The target is dTDP-4-dehydrorhamnose 3,5-epimerase from Cytophagales.

Target sequence: MKKLDSFPGGAFLFESHHFEDERGIFLKVFNTDNSFLNDYTVRQINYVTSVEKHTLRGLHYQRDTNAESKIFRVISGAAQVAFVDVRTDSPTYLQASTVVLDNPKRAVAIPRGFATGYLTLTAHTVMLYLADNDYNVGAEAGLLWNDPKLNINWQIKNPILSEKDKGWSIVSN

Starting antibody Fv, with the heavy and light chains each numbered sequentially: VH: EVQLQESGAELMKPGASVKISCKATGYTLTDYYTEWIKQRPGHSLEWIGEINLKFDEIYYNEKVKGKVTFTADASSNTAYMQLSSLTSEDSAVYYCARDKMSIDYWGQGTTLTVSS VL: DIELTQSPATLSVTPGDSVSLSCRASQSIYYNLHWYQQKSHESPRLLIKYASALESGIPSRFSGSGSGTDFTLSINSVETEDFGVYFCQQPEKLPLTFGGGTKLDIK

This is the structural model for those sequences.
Amino acid sequence: MKKLDSFPGGAFLFESHHFEDERGIFLKVFNTDNSFLNDYTVRQINYVTSVEKHTLRGLHYQRDTNAESKIFRVISGAAQVAFVDVRTDSPTYLQASTVVLDNPKRAVAIPRGFATGYLTLTAHTVMLYLADNDYNVGAEAGLLWNDPKLNINWQIKNPILSEKDKGWSIVSN
Amino acid sequence: EVQLQESGAELMKPGASVKISCKATGYTLTDYYTEWIKQRPGHSLEWIGEINLKFDEIYYNEKVKGKVTFTADASSNTAYMQLSSLTSEDSAVYYCARDKMSIDYWGQGTTLTVSS
Amino acid sequence: DIELTQSPATLSVTPGDSVSLSCRASQSIYYNLHWYQQKSHESPRLLIKYASALESGIPSRFSGSGSGTDFTLSINSVETEDFGVYFCQQPEKLPLTFGGGTKLDIK
């Protein structure tokens, strides 16, 4: 595995081990041996499809001890992933970053204490993501995708969102 | 510095067509939506539509269906709006403006006068 | 289409007064409301984004509040350069729509 880029607050883009020949590609989606993921305890693996291009999911996080670290990989299609540091003691608090995933050989690892989401850039995009904690409805929280304080540079101005994701509160002044 | 420079004032006869240009400086046109907005004297702002060539998105207000055509040229960093079959009701100031999260920069406006 | 209704149509005030302008949406637009100022013979200028976020370079005497259907632009201690017309605009749903405007005039 090879780190390709680092982001404020400790998120990083990486390329996974892979082999390619005339039959296609073999890709190691997750492994702990000889990797910077050796301490990652997988609790969830989620397979998410989006019918329409420009579908936006997020931004989501879980509070306190239910916080989760996530690894996002686009299996098919393309997505712009966004992540925001919501750790109130962090020097990078409320700083947002984005990265485009359009190659299944690449993934982004996002630490605990970040709100995460993504915008699909193609129809029928398939996102696979790992989490290192269990879902807890009582700890669920979110940030508004277009909150001006976050200043996220999304590629599209009118994405398709659920009513829940449209309803998150803006960060107070 | 971000600027949108529109073409100059036009005096036209009914039935003619006109093409208004909007040259973007200080940013790449295709990274944003270009909004077109009409303002008649003493009236509010009326959205005509928007274009983003990078994502092949062109949207028109239904009220202007068939009257307006948007184009853009990435190599000259310029957006265009063509108005056809002009009437006196098309007399207005026409703005182009940059949008993504909000409409943050506006052209200076193009005054179109249509008189018989 | 989402209709935005601004009130009052005109406010006449003396510099130093504080004022509030109303914008009401015909359906919920959440926090998705922008405010613009247009001075005579000028292009509109963005003041407030997403109901309450002040645009860079705009004086702190301007503020915005509200969500859902009811929104307010406030000017604390109006200055002479503040006279002009104020428009609200929603980006929530196409077609994009503007309010009818509130004219802020010197008394």

Nothing here is measured in a laboratory; the structures and the effects on binding are all computed predictions.

## Light P91R

True or false: light P91R would bind the target better than the starting design? False, it is predicted to bind less well. Light P91 hydrogen-bonds through its backbone to target N158. Arginine bonds to the backbone of target K157 instead, but brings a positive charge close to that lysine, and heavy M101 loses its contact with target W145. Repulsion is a likely cause, and the starting design remains the current lead.

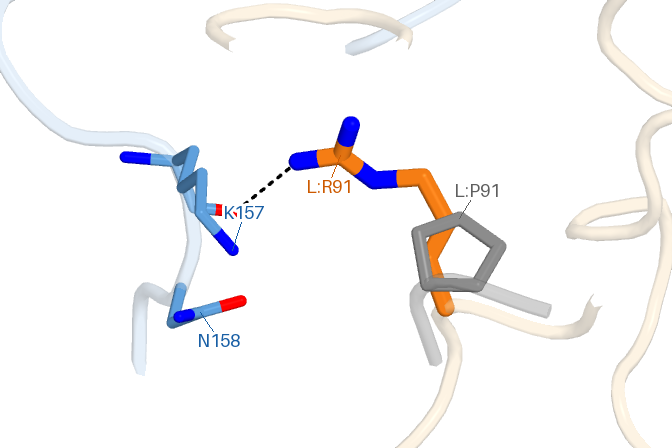
Light P91R beside target K157 and N158, with the old side chain in gray, the new one in orange and target residues in blue. These views use one predicted model apiece and draw its polar contacts as dashes; the description keeps to bonds found in a majority of the models.

## Light L94K

Is it correct to say that light L94K outperforms the current lead? No, predicted binding is on par. The leucine only grazes target N158, while lysine hydrogen-bonds to it. That bond may merely replace bonds to water, and the substitution is not kept.

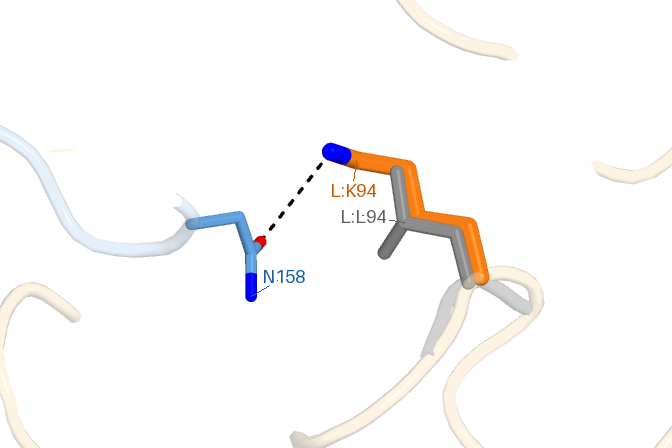
Light L94K beside target N158.

## Light L96Y

What is the predicted effect of light L96Y on binding? Negative. Light L96 hardly reaches target K157, whereas tyrosine rests against it and hydrogen-bonds to target K157 and N158. Heavy E57 also settles against target H54. These added contacts do not explain the decline, and leucine stays.

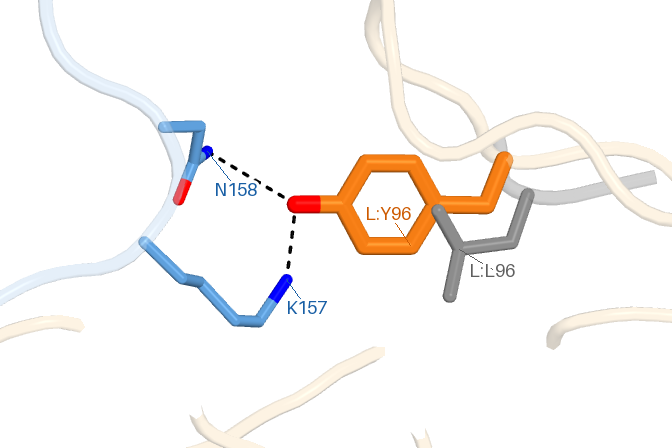
Light L96Y with target K157 and N158.

## Heavy D99Q

If the heavy D99Q candidate were made, would it lose grip on the target? Yes, its grip is expected to loosen greatly. Heavy D99, in CDR-H3, lies against target K157 and forms a salt bridge with it, as heavy E35 and E50 also do. With neutral glutamine, no reliable bound arrangement emerges, so the new contacts are unknown. The negative charge appears important, and aspartate is retained.

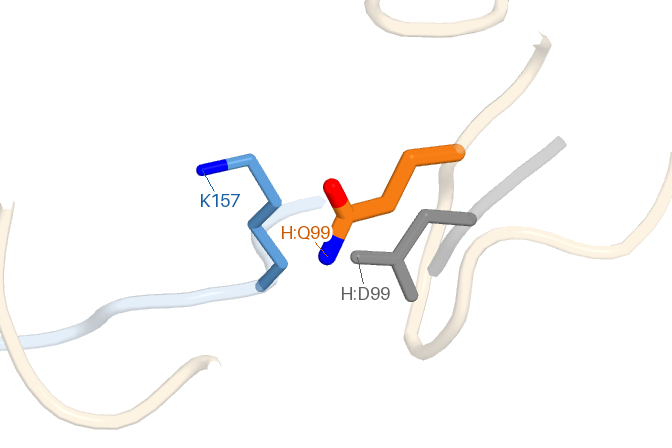
Heavy D99Q with target K157.

## Heavy N52F, heavy M101Q and light A53G

True or false: combining heavy N52F, heavy M101Q and light A53G would beat the current lead? True, predicted binding improves. Heavy N52 has no lasting contact, while phenylalanine there meets the hydrophobic side chain of target I156. Heavy Q101 gives up methionine's packing against target W145 and N146 and only brushes target I152, N153 and W154. Light G53 keeps little of alanine's contact with target P148.

Elsewhere, heavy Y33 hydrogen-bonds to the backbone of target K157, light Y31 meets target L144, and the light E92 backbone bonds to target N158, while heavy K100 loses its bond to target N153. The phenylalanine is a plausible contributor, but no substitution can be credited alone. All three pass into the new lead.

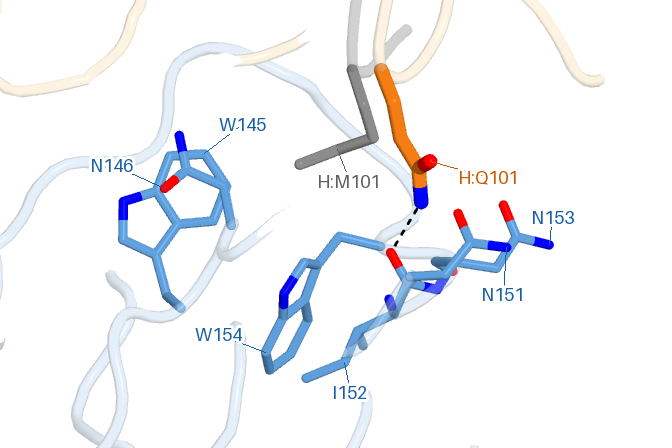
Heavy M101Q with target W145, N146 and N151 through W154.

## Light L94K in a new setting

Is it fair to say that light L94K improves on this new lead? No, modelled binding is about the same. Leucine skims target K157 and N158, and lysine skims only the latter, this time without a hydrogen bond. The position seems to contribute little in either setting, and it remains leucine.

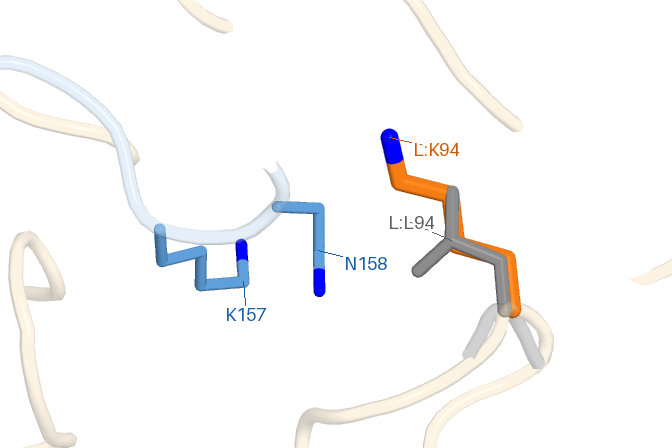
Light L94K near target K157 and N158.

## Heavy E57D

What effect is heavy E57D expected to have on binding? Positive. Both glutamate and aspartate at this CDR-H2 position form a salt bridge with target K53. With aspartate, the heavy F55 backbone also hydrogen-bonds to that lysine, and light L96 packs against target K157. The shorter side chain may draw the loop closer while preserving the charge pair. This candidate becomes the current lead.

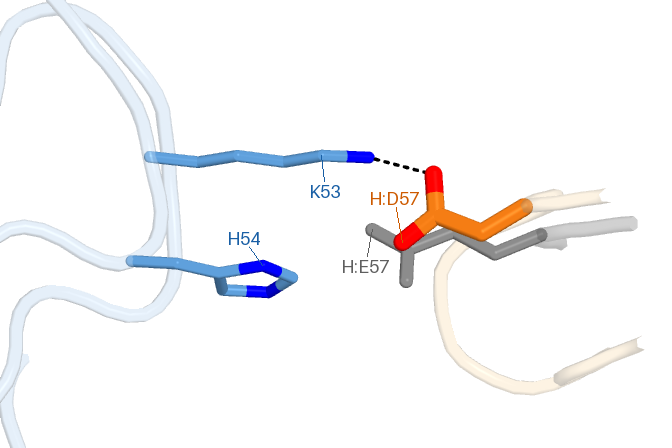
Heavy E57D beside target K53 and H54.

## Heavy D57P

Would the antibody lose grip with heavy D57P? Yes, its predicted hold is far weaker. Proline gives up the salt bridge to target K53 and finds no stable contact in return. Heavy Q101 also loses a hydrogen bond to the backbone of target I156, and light L96 comes away from target K157. Beyond removing the charge, proline may distort the loop. Aspartate stays.

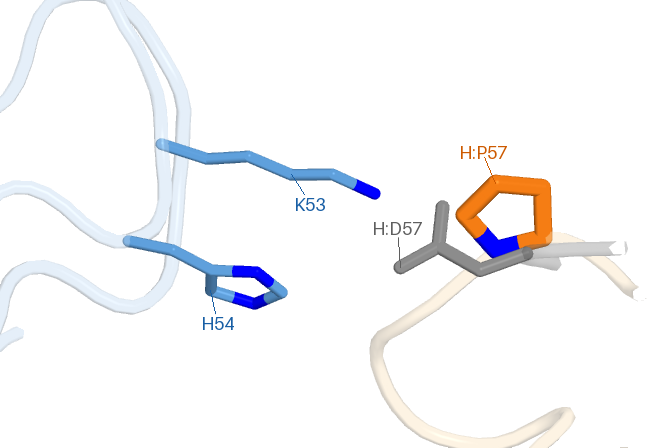
Heavy D57P beside target K53 and H54.

## Light Y31N

True or false: light Y31N would outperform the current lead? True, it is predicted to bind better. The tyrosine, in CDR-L1, leans on target L144 and I170. Asparagine keeps only the first of these and adds a hydrogen bond to target N146. Heavy K100 gains a backbone-to-backbone bond with target K157, while light P91 loses its bond to target N158. A small amide may suit this partly polar patch better than a bulky ring, and the substitution is carried forward.

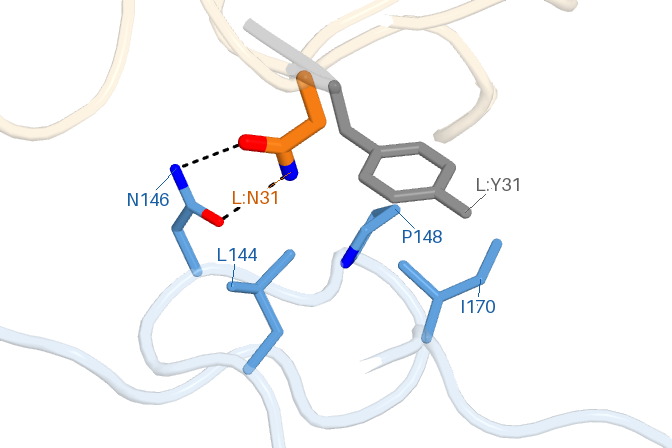
Light Y31N with target L144, N146, P148 and I170.

## Heavy Y33F, light Y30W and light Y50F

Is it correct that heavy Y33F, light Y30W and light Y50F together surpass the current lead? No, computed binding is much worse. Heavy F33 still touches target I156 but loses target K157. Light W30 remains against target K166 but lacks tyrosine's hydrogen bond to target E163. Light F50 preserves the packing with target N146 and P148. Meanwhile, heavy Q101 trades its bond to the backbone of target I156 for one to that of target I152, and rests against target W154.

Each substitution removes a tyrosine hydroxyl, so an aromatic ring alone may not suffice somewhere in this set. Their effects cannot be separated, and none is kept.

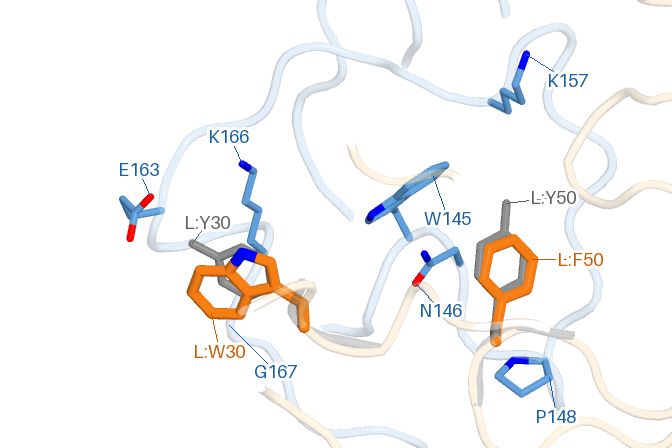
Light Y50F and Y30W with target residues including N146, P148, E163 and K166.

## Heavy D31E, light K93T and light P95T

What verdict describes the predicted effect of heavy D31E, light K93T and light P95T on binding? Neutral. None of these positions holds a persistent contact with the target, before or after, which probably accounts for the tie. Heavy K100 loses its backbone bond with target K157 at no evident net cost. The current lead is unchanged.

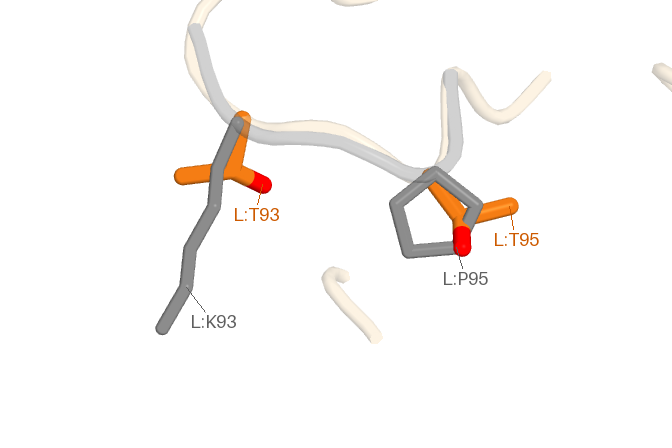
Light K93T and P95T, with no target residue near enough to be drawn.

## Heavy Y33A

If heavy Y33A were made, would the grip loosen? Yes, it is expected to weaken. This CDR-H1 tyrosine lies against target I156 and K157, and alanine maintains neither contact. Heavy Q101 gains packing with target W154 but loses its hydrogen bonds to the backbone of target W154 and I156. The large ring probably both covers the target and helps seat the neighboring loop, so it is retained.

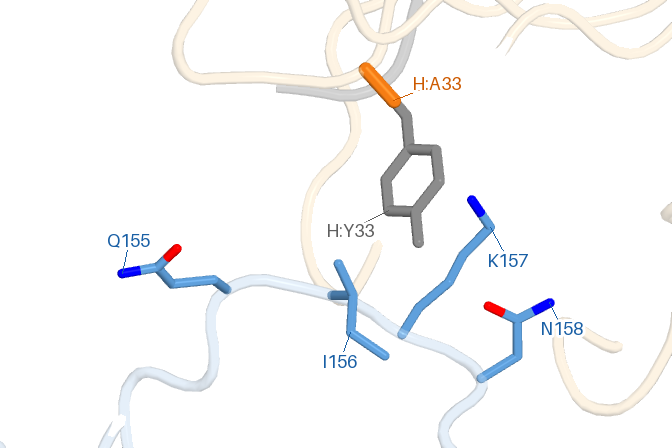
Heavy Y33A with target Q155, I156, K157 and N158.

## Heavy F55L

True or false: heavy F55L would bind better than the current lead? False, it is predicted to fall far short. Phenylalanine nestles against target H54, L121 and I156, and its backbone hydrogen-bonds to target K53. Leucine keeps only target H54 and I156, and neighboring heavy K54 loses its hydrogen bond to target Q155. Hydrophobicity alone seems insufficient without the ring's reach and shape. Phenylalanine stays.

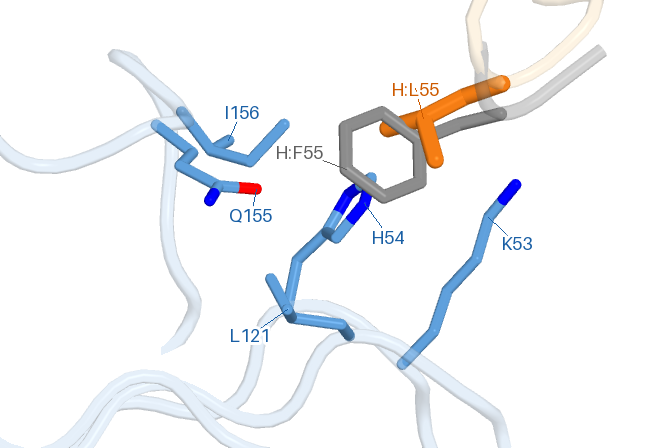
Heavy F55L with target K53, H54, L121, Q155 and I156.

## Heavy K54Y

Is it correct to say that heavy K54Y outperforms the current lead? No, modelled binding drops sharply. Lysine hydrogen-bonds to target Q155, which tyrosine scarcely touches, and heavy F55 loses its backbone bond to target K53. Together with the previous candidate, this suggests that heavy K54 and F55 help position each other. Lysine is kept.

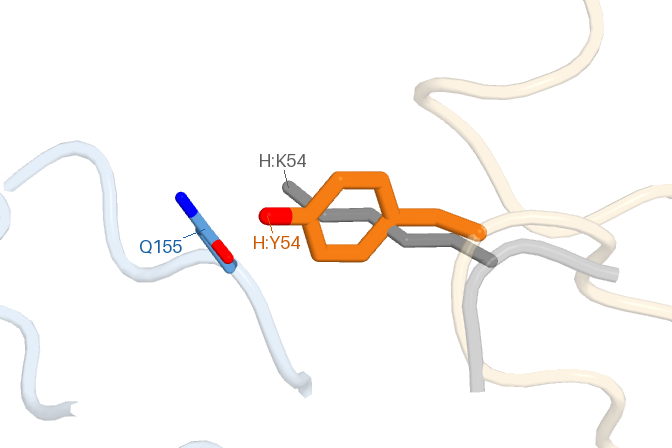
Heavy K54Y beside target Q155.

## What the predictions favor

The best design is the light Y31N candidate, which also carries heavy N52F, E57D and M101Q and light A53G. It is predicted to bind far better than the starting design, and its interface is modelled with confidence.

Final sequence: VH: EVQLQESGAELMKPGASVKISCKATGYTLTDYYTEWIKQRPGHSLEWIGEIFLKFDDIYYNEKVKGKVTFTADASSNTAYMQLSSLTSEDSAVYYCARDKQSIDYWGQGTTLTVSS VL: DIELTQSPATLSVTPGDSVSLSCRASQSIYNNLHWYQQKSHESPRLLIKYASGLESGIPSRFSGSGSGTDFTLSINSVETEDFGVYFCQQPEKLPLTFGGGTKLDIK

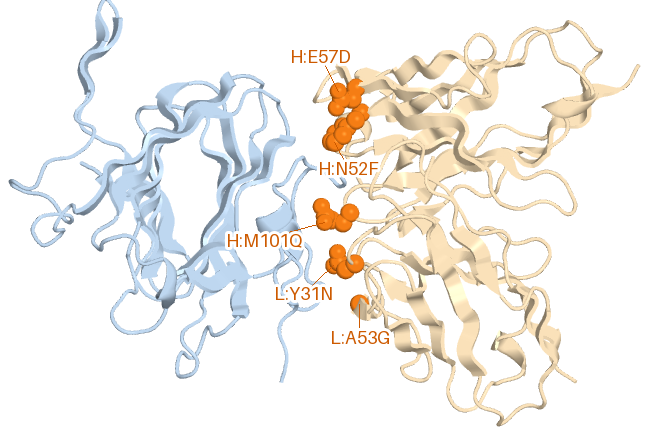
The whole final complex, with the target in pale blue, the binder in pale orange and side chains that differ from the start as orange spheres.

The predictions favor acidic side chains around target K157, supplied by heavy E35, E50 and D99, although only the last is varied here. They also favor aromatic rings around target I156, at heavy Y33, F52 and F55; single substitutions support heavy Y33 and F55, while heavy F52 arrives as part of a group. Nearby, the preferred partners are a short acid at heavy 57 for target K53 and a lysine at heavy 54 for target Q155.

On the light chain, asparagine is favored over tyrosine at position 31, facing target L144 and N146. The best design also keeps light Y30 bonded to target E163, light E92 paired with target K166, and light Y50 against target N146 and P148.

The predictions argue against neutralizing heavy D99, shrinking heavy Y33 or F55, and replacing the tyrosines at heavy 33, light 30 and light 50 together. They also disfavor arginine at light 91, proline at heavy 57, and tyrosine at heavy 54 or light 96. An added hydrogen bond does not by itself promise better predicted binding, so preserving the charge pairs and aromatic packing comes first.